Interviewer: The target is a bacterial cupin domain-containing protein.

Target sequence: MKIVRWDAAAHRFSPEKMQKVGLFSSERFFLDLYCLEPGQSQKPHAHDGSDKVYLVVEGRGRFRVAGEEQSLGAGEGVMAGAGDVHGIANDSEERLVVLTLMAPPPQ

Starting nanobody sequence: EVQLLESGGGEVQPGGSLRLSCAASGFTFSEVFMHWYRQAPGKQREWVSTILTSGRALYASSVKGRFTISRDNAKNTLYLQMSSLRAEDTAVYYCAKPIDPFSNDDDSFYWGQGTLVTVKP

Modelled complex:
């Protein structure tokens, strides 16, 4: 049985770029924490064969999915389906932490 | 319409100080995060510092404790106070404005022309 911590003790930040903390992975999916200081982002991109789910754990961020933008806070989430262009930006003044699942993992 | 004009570069001895300025126009300066980047000869442009709309600052580990970013929203001006300068700080310094919040690379920012800082023995 593999057990992970995903609370605040597991969060990792760098002033230079967003951080990804691996929680679980298999050949069928990965689940990471994405940790963003204010002003950090993941550039919009797409995955032709994979769905990606973002669940905000802490803070508030801006999410772009398929040409739409929405600000989401803790307890809110969004899915980018296969082929959808998507990105995350921390345009707030507080740290942003997002549980991120992708299935299947990128090839 | 967006214009960023850097100034204050020059030659200094190791351990010296310089203050860079960036005059900004064509946007609501007080509502955006602003950045300093630098590019040493033969290297890629690297992030130096970011200032938030509140004035809170973030720094690259290589400059933390030596550089101070600040902003004057009344004058639409961004500053970088550099102290304890070292040879590896020699670079062209650029003021940068993101095109949008997802901006994190060269083709997603507005850039100034740059100001050269040379640290000599």
């Amino acid at each position: 049985m593999k057990i992970v911590r995903w609370d605040a003790a597991a969060h990792r930040f760098s002033p230079e770029k967003m951080q990804k903390v691996g929680l679980f992975s298999s050949e069928r999916f990965f689940l990471d924490l994405y940790c963003l200081e204010p002003g950090q982002s993941q550039k919009p991109h797409a995955h032709d064969g994979s769905d990606k789910v973002y669940l905000v754990v802490e803070g508030r961020g801006r999410f772009r999915v398929a040409g739409e933008e929405q600000s989401l806070g803790a307890g809110e989430g969004v899915m980018a389906g296969a082929g959808d262009v998507h990105g995350i930006a921390n345009d707030s003044e507080e740290r942003l932490v997002v549980l991120t699942l992708m299935a299947p993992p990128p090839q | 319409e967006v214009q960023l004009l850097e100034s204050g570069g020059g030659e200094v001895q190791p351990g010296g100080s310089l203050r860079l300025s960036c005059a900004a126009s064509g946007f609501t300066f007080s509502e955006v995060f602003m950045h300093w980047y630098r590019q040493a000869p033969g290297k890629q442009r690297e992030w130096v510092s970011t200032i938030l709309t509140s004035g809170r600052a973030l720094y690259a580990s290589s400059v933390k404790g030596r550089f101070t970013i600040s902003r004057d929203n009344a004058k639409n001006t961004l500053y970088l106070q550099m102290s304890s300068l070292r040879a590896e700080d020699t670079a062209v310094y650029y003021c940068a404005k993101p095109i949008d919040p997802f901006s994190n690379d060269d083709d997603s920012f507005y850039w100034g022309q740059g100001t050269l800082v040379t640290v000599k023995p």

Designer: All structures and effects on binding here are computed predictions, with nothing measured in an assay.

Interviewer: The first candidate is P101M/D105K, in the binder's CDR3 loop. Pro101 rests against target Asp91, and Asp105 forms a salt bridge with target Lys43. What happens?

Designer: It scores below the starting design. Met101 reaches further, adding target Arg62 and Ala89, but Lys105 finds no lasting partner. Reversing a charge beside the target's lysine is a plausible cost, though losing the proline may matter too.

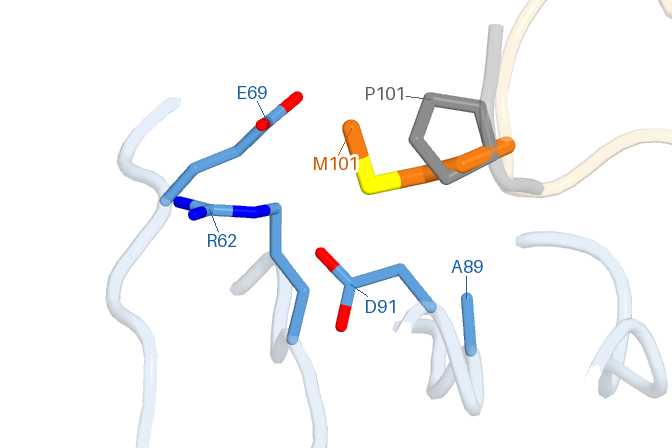
P101M, with the old side chain in gray, the new one in orange, and target Arg62, Glu69, Ala89 and Asp91 in blue. Throughout, dashed lines are the polar contacts of just the one model drawn; some don't hold up in repeat predictions, and the text doesn't count them.

Interviewer: P101V/S103N replaces the same proline along with binder Ser103, which only grazes target Ser41. How does it fare?

Designer: The modelled interaction gets weaker. Val101 touches target Ala89 and Asp91, while Asn103 merely brushes target Ser41 and Lys43. Proline restricts the backbone, so its value may lie in shaping the loop.

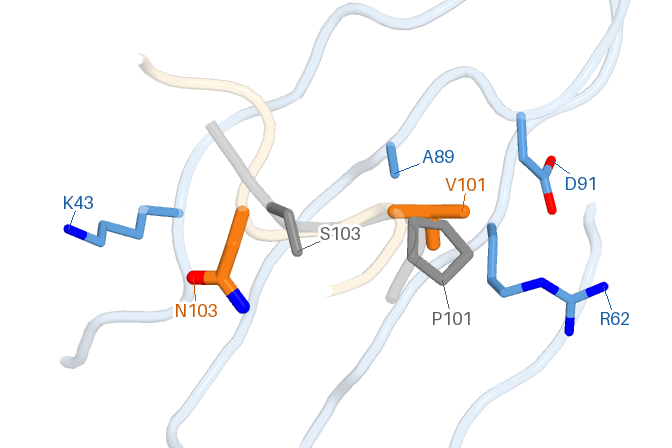
P101V/S103N beside target Lys43, Arg62, Ala89 and Asp91.

Interviewer: What about L58I/D100Y? In CDR2, Leu58 lightly touches target Glu37 and Pro38, and in CDR3, Asp100 makes a salt bridge with target Arg64.

Designer: That is predicted to be very harmful, and the binder has no reliable placement. Tyrosine removes the charge that pairs with the arginine and adds bulk. That seems the likelier cause, but the two edits aren't separated.

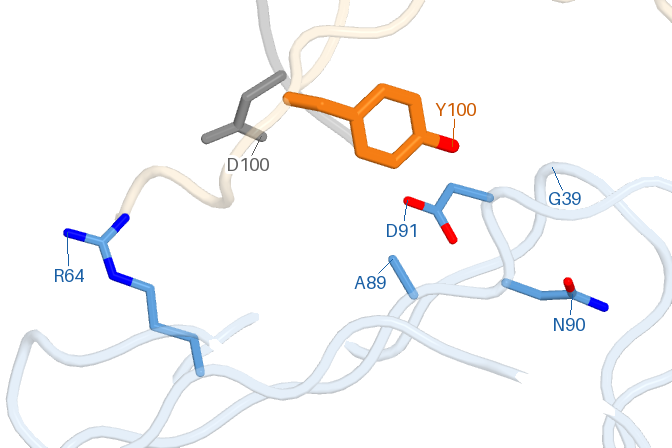
D100Y near target Gly39, Arg64, Ala89 and Asp91.

Interviewer: In F29L/N104D, Phe29 of CDR1 has no stable target contact, while Asn104 of CDR3 hydrogen-bonds to the backbone and side chain of target Ser41. What is the result?

Designer: This candidate scores below the start. Binder Asp104 lies against target Lys43 and makes neither bond to Ser41. Aspartate lacks asparagine's hydrogen-bond donor, which could explain the loss, although F29L might also disturb the nanobody's own packing.

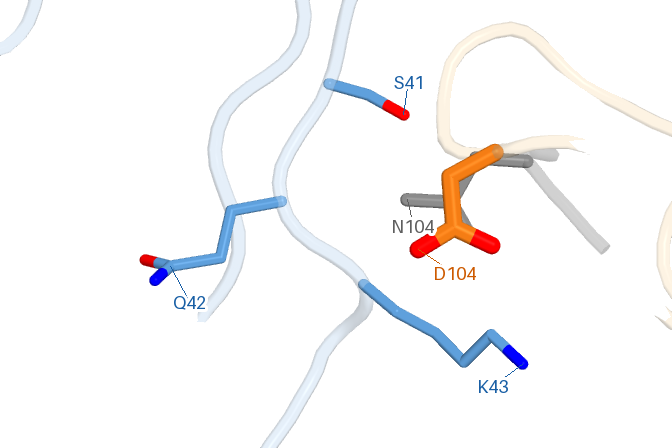
N104D with target Ser41, Gln42 and Lys43.

Interviewer: Binder Phe102 sits among target Pro44, Arg62, Phe63, Arg64, Gly87, Ile88 and Ala89, and its backbone hydrogen-bonds to target Ser41. What does F102Q do?

Designer: The modelled interaction gets much weaker, with no dependable bound arrangement. This single edit shows how much the prediction relies on that side chain. The ring probably fills a pocket lined by nonpolar groups and arginine stems, which a flexible, polar glutamine would fill poorly.

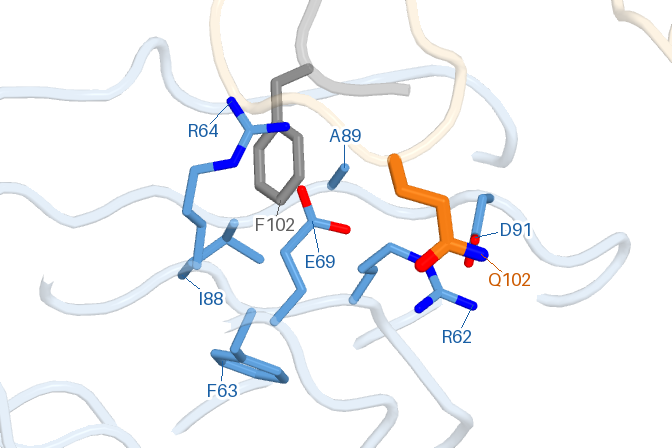
F102Q laid onto the earlier design's pose, among target Arg62, Phe63, Arg64, Ile88 and Ala89.

Interviewer: F33Y adds a hydroxyl to the CDR1 ring that lies against target Pro38 and Gly39. How does that compare?

Designer: It is predicted to be harmful. Tyr33 gains hydrogen bonds to the backbone of target Asp91 and Ser92 but leaves Pro38. Binder Ser54 also loses its backbone bond to target Glu93, and binder Pro101 comes away from target Asp91. Accommodating the hydroxyl seems to cost more than its bonds return.

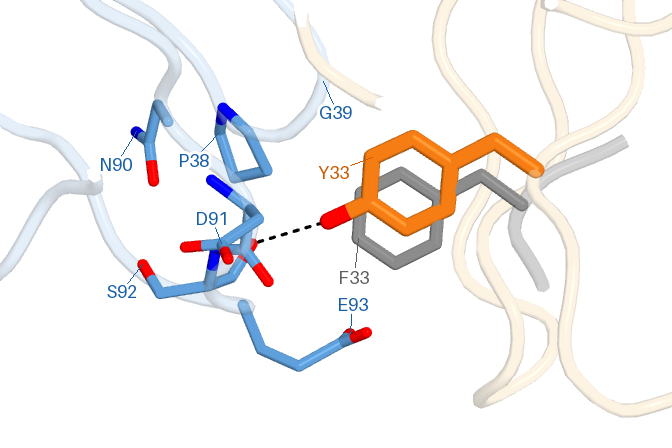
F33Y near target Pro38, Gly39, Asp91, Ser92 and Glu93.

Interviewer: And F102P/D105S, which changes the binder's pocket-filling ring and its salt bridge partner for target Lys43?

Designer: It scores far below the start, and no trustworthy complex emerges. Proline probably cannot fill the ring's space, and serine has no charge to offer the lysine, so both edits could contribute.

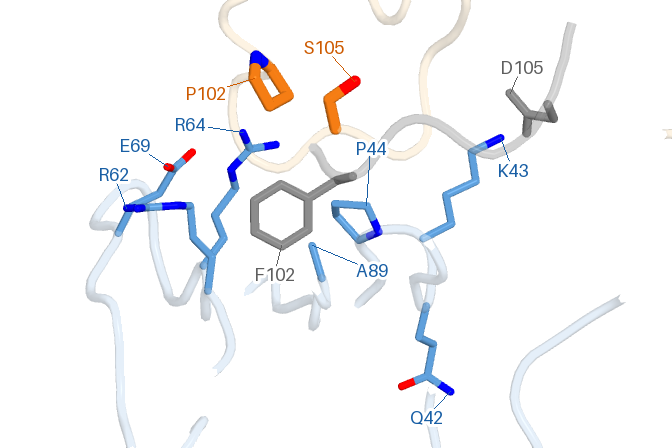
F102P/D105S laid onto the earlier design's pose, with target Lys43, Pro44, Arg62 and Arg64.

Interviewer: P101G/N104L edits either side of binder Phe102, where the proline meets target Asp91 and the asparagine bonds to target Ser41. What follows?

Designer: The modelled interaction gets far weaker, leaving the binder's position uncertain. Glycine may loosen the loop, and leucine's side chain cannot hydrogen-bond. Keeping the phenylalanine is apparently insufficient when its surroundings change this much.

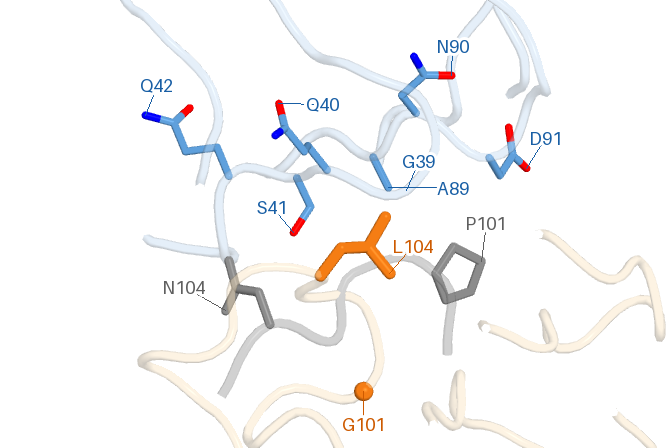
P101G/N104L beside target Gly39, Ser41, Ala89 and Asp91.

Interviewer: In CDR2, Leu52 rests against target Pro38 and Glu93. What does L52M do?

Designer: It is predicted to be helpful and becomes the running best. Met52 keeps both neighbours, and binder Arg56 gains a salt bridge with target Glu94. The unbranched, flexible methionine may let the loop settle more comfortably on the same surface.

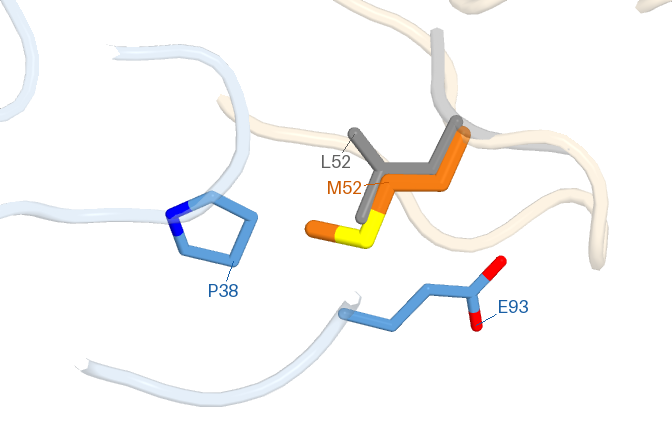
L52M with target Pro38 and Glu93.

Interviewer: With L52M carried forward, M52F/Y59I changes that methionine and binder Tyr59, which skims target Pro15. Where does it land?

Designer: It scores far below the running best, without a credible docking position. A rigid ring may be too bulky against target Pro38 and Glu93, or replacing the tyrosine may unsettle CDR2. The pair can't tell us which.

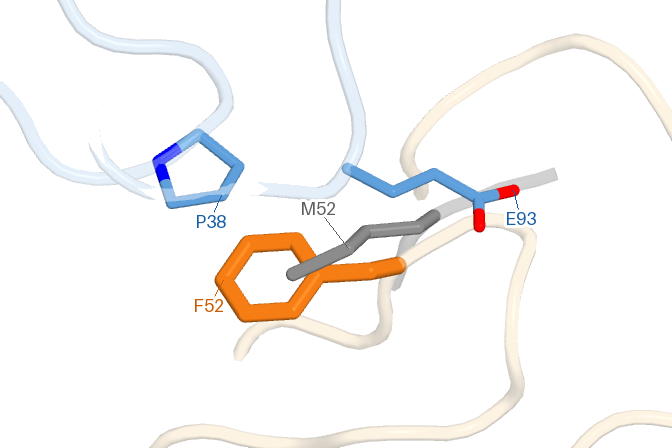
M52F beside target Pro38 and Glu93.

Interviewer: How about F33W/M52L? Binder Phe33 now touches target Pro38, Gly39 and Glu93, sharing the proline and glutamate with binder Met52.

Designer: The pair is predicted to be very harmful, and the complex is unresolved. Because M52L restores the original leucine, this is the starting design with only F33W added. The start has a defined interface, so tryptophan is implicated, probably through its size.

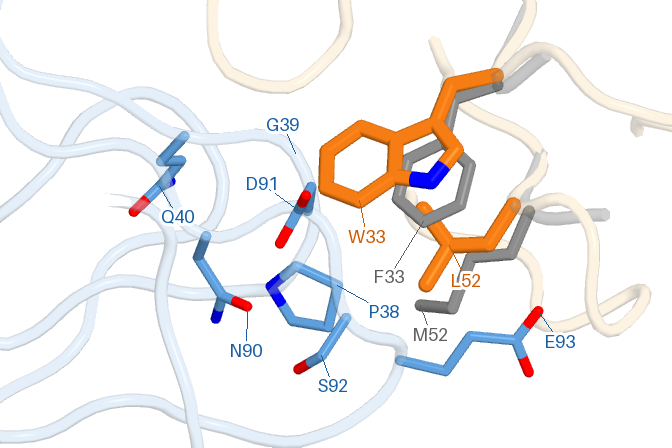
F33W/M52L laid onto the earlier design's pose, near target Pro38, Gly39, Asp91 and Glu93.

Interviewer: F102T/N104L replaces the binder's ring in the pocket and its asparagine bonded to the backbone of target Ser41. What is predicted?

Designer: The modelled interaction gets much weaker, with no placement firm enough to read contacts from. Threonine is small and polar, so it probably leaves the pocket underfilled. The leucine's share of the loss is unknown.

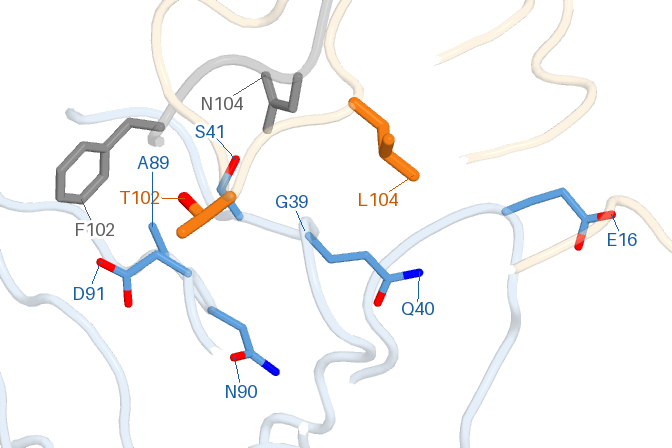
F102T/N104L laid onto the earlier design's pose, with target Gly39, Ser41, Ala89 and Asp91.

Interviewer: And L58R/F102P? Binder Leu58 sits at the edge of target Glu37 and Pro38, while binder Phe102 occupies its pocket.

Designer: This one scores far below the running best and has no convincing bound structure. Arginine could in principle pair with the glutamate, but nothing suggests it makes up for the missing ring.

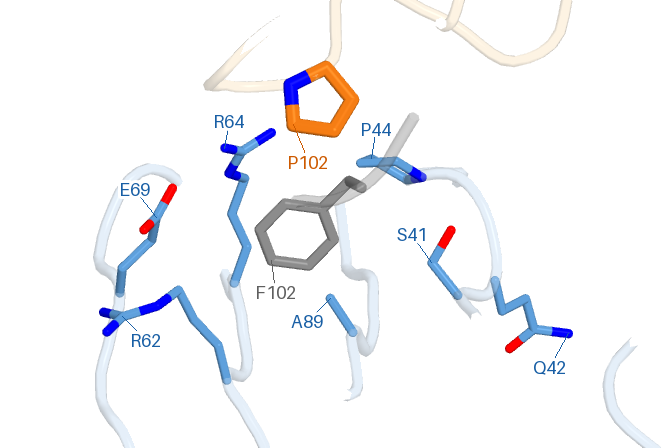
F102P laid onto the earlier design's pose, among target Ser41, Pro44, Arg62, Arg64 and Ala89.

Interviewer: P101I changes only the binder proline that touches target Asp91. How does it do?

Designer: It is predicted to be harmful. Ile101 keeps that contact and adds target Arg62 and Ala89, so the contacts don't explain the result. Methionine and valine also touch more of the target here in candidates that score lower, which supports the inference that proline's backbone constraint matters more than extra packing.

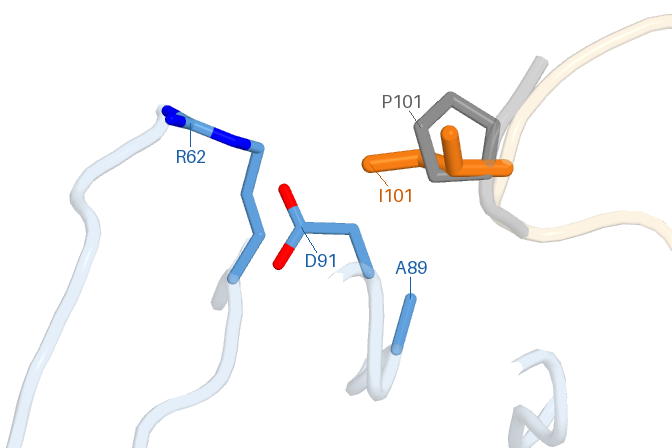
P101I with target Arg62, Ala89 and Asp91.

Interviewer: P101R/S103D puts charges at the binder positions next to target Asp91 and Ser41. What comes of that?

Designer: The modelled interaction gets far weaker, and the binder cannot be placed reliably. Besides removing the proline, the edit at 101 could bring a positive charge near target Arg62. The new aspartate may carry its own cost.

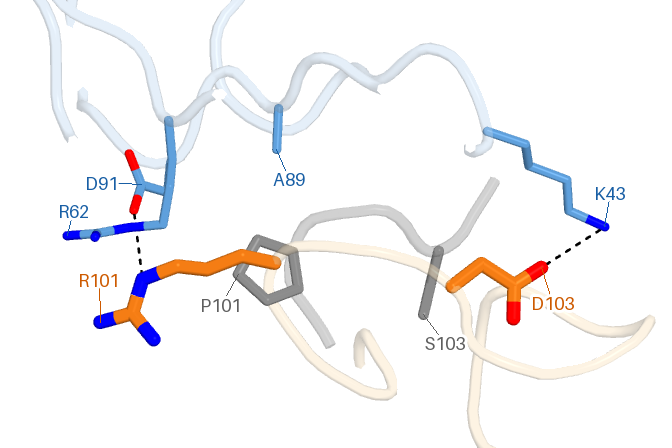
P101R/S103D near target Lys43, Arg62, Ala89 and Asp91.

Interviewer: In T53K/P98K, Thr53 of CDR2 hydrogen-bonds to target Glu93 through backbone and side chain, and Pro98 of CDR3 has no persistent target contact. What happens?

Designer: It scores above the running best, so both edits are carried forward with L52M. Lys53 keeps only the backbone bond, and Lys98 just grazes target Gly39. Binder Leu58, Ser61 and Phe102 gain contacts with target Glu37, Glu16 and Phe63 respectively, while binder Asn104 loses its bond to target Ser41. Added positive charge may suit this acidic region, but neither lysine forms a salt bridge, and neither can be credited alone.

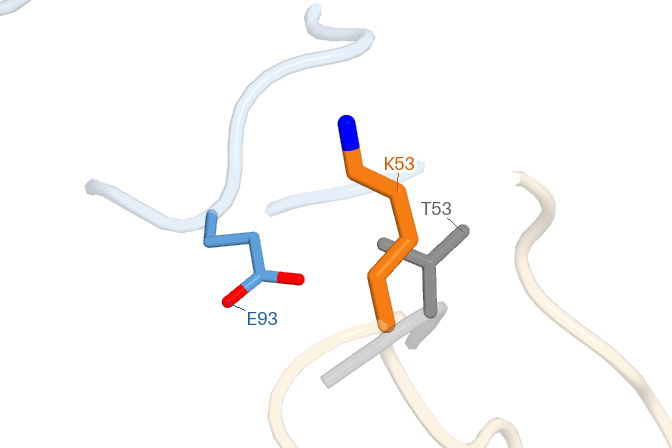
T53K beside target Glu93.

Interviewer: In this design, binder Arg56 hydrogen-bonds to the backbone of target Glu93. What does R56H do?

Designer: It is predicted to be harmless, scoring about level, and the running best keeps arginine. His56 makes no sustained contact with the target, which suggests that this hydrogen bond contributes little.

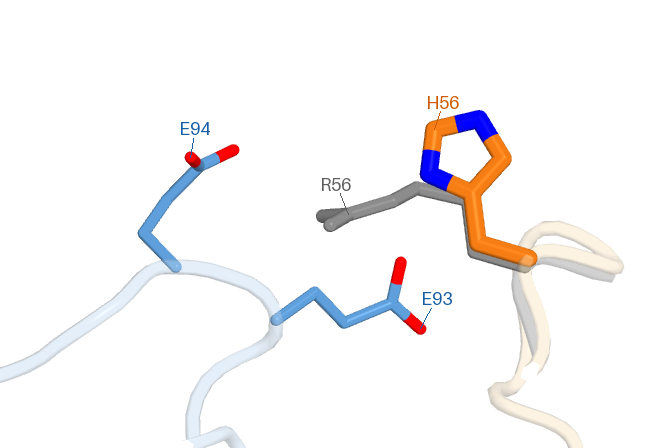
R56H with target Glu93 and Glu94.

Interviewer: What about F102P/N104L? Binder Phe102 now also touches target Glu69 at the pocket, and binder Asn104 only brushes target Ser41.

Designer: The modelled interaction gets much weaker, with no settled binding mode. The asparagine has little contact left to lose, so the missing ring is the likelier cause, in line with every other candidate that replaces it.

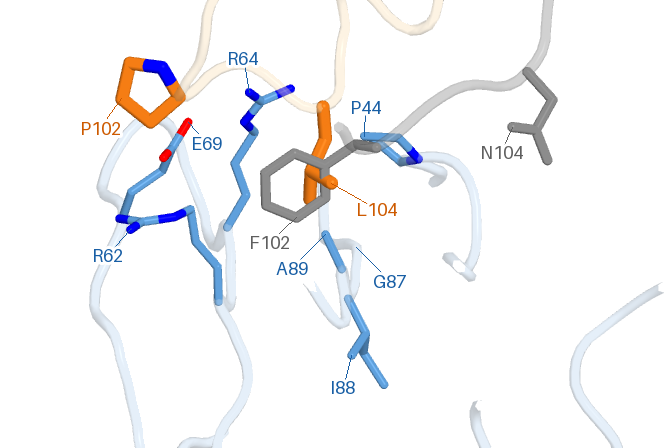
F102P/N104L laid onto the earlier design's pose, among target Pro44, Arg62, Arg64, Glu69 and Ile88.

Interviewer: M52L/L58Y changes binder Met52, against target Pro38 and Glu93, and binder Leu58, against target Glu37. How does it compare?

Designer: Together they are predicted to be harmless but bring no gain, so the running best stands. Leu52 keeps the same partners. Tyr58 lies against target Pro15 and Glu37 and hydrogen-bonds to the latter, while binder Phe33 loses touch with target Glu93. The tyrosine might offset giving up methionine, or both edits may matter little here.

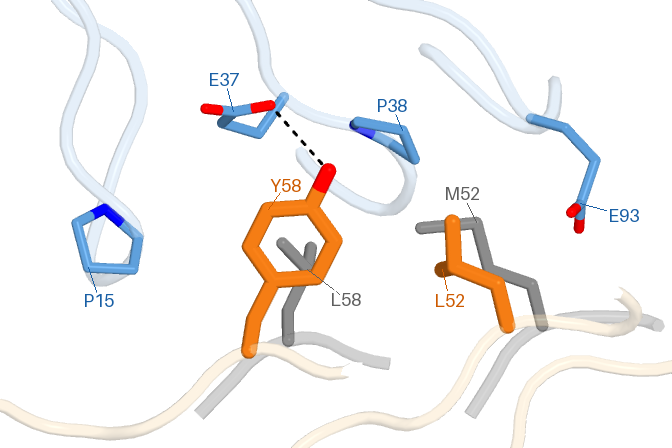
M52L/L58Y near target Pro15, Glu37, Pro38 and Glu93.

Interviewer: Which design is best overall?

Designer: The one carrying L52M/T53K/P98K. It scores far above the start, and its interface is predicted with confidence.

Final sequence: EVQLLESGGGEVQPGGSLRLSCAASGFTFSEVFMHWYRQAPGKQREWVSTIMKSGRALYASSVKGRFTISRDNAKNTLYLQMSSLRAEDTAVYYCAKKIDPFSNDDDSFYWGQGTLVTVKP

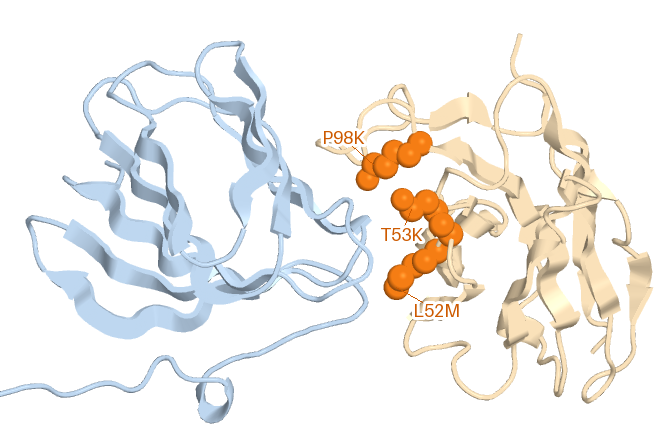
The whole final complex, with the target in pale blue, the binder in pale orange and the side chains changed by L52M/T53K/P98K as orange spheres.

Interviewer: What does this target want from a binder?

Designer: Above all, the predictions favor phenylalanine at binder position 102, in the pocket around target Pro44, Arg62, Arg64 and Ile88, with proline before it at 101. They also favor keeping binder Asp100 and Asp105 opposite target Arg64 and Lys43, and asparagine at binder position 104, though those three are only changed in paired edits.

Around target Pro38 and Glu93, they favor phenylalanine at binder position 33 and a flexible nonpolar side chain, preferably methionine, at 52. Binder Ser54 and the backbone at 53 supply hydrogen bonds to that glutamate, and lysines at 53 and 98 are favored as a pair. The binder's periphery has some freedom, accepting histidine at 56, or tyrosine at 58 alongside leucine at 52.

The predictions argue against replacing the ring at 102, enlarging the ring at 33, or trading Pro101 for a side chain that simply touches more of the target.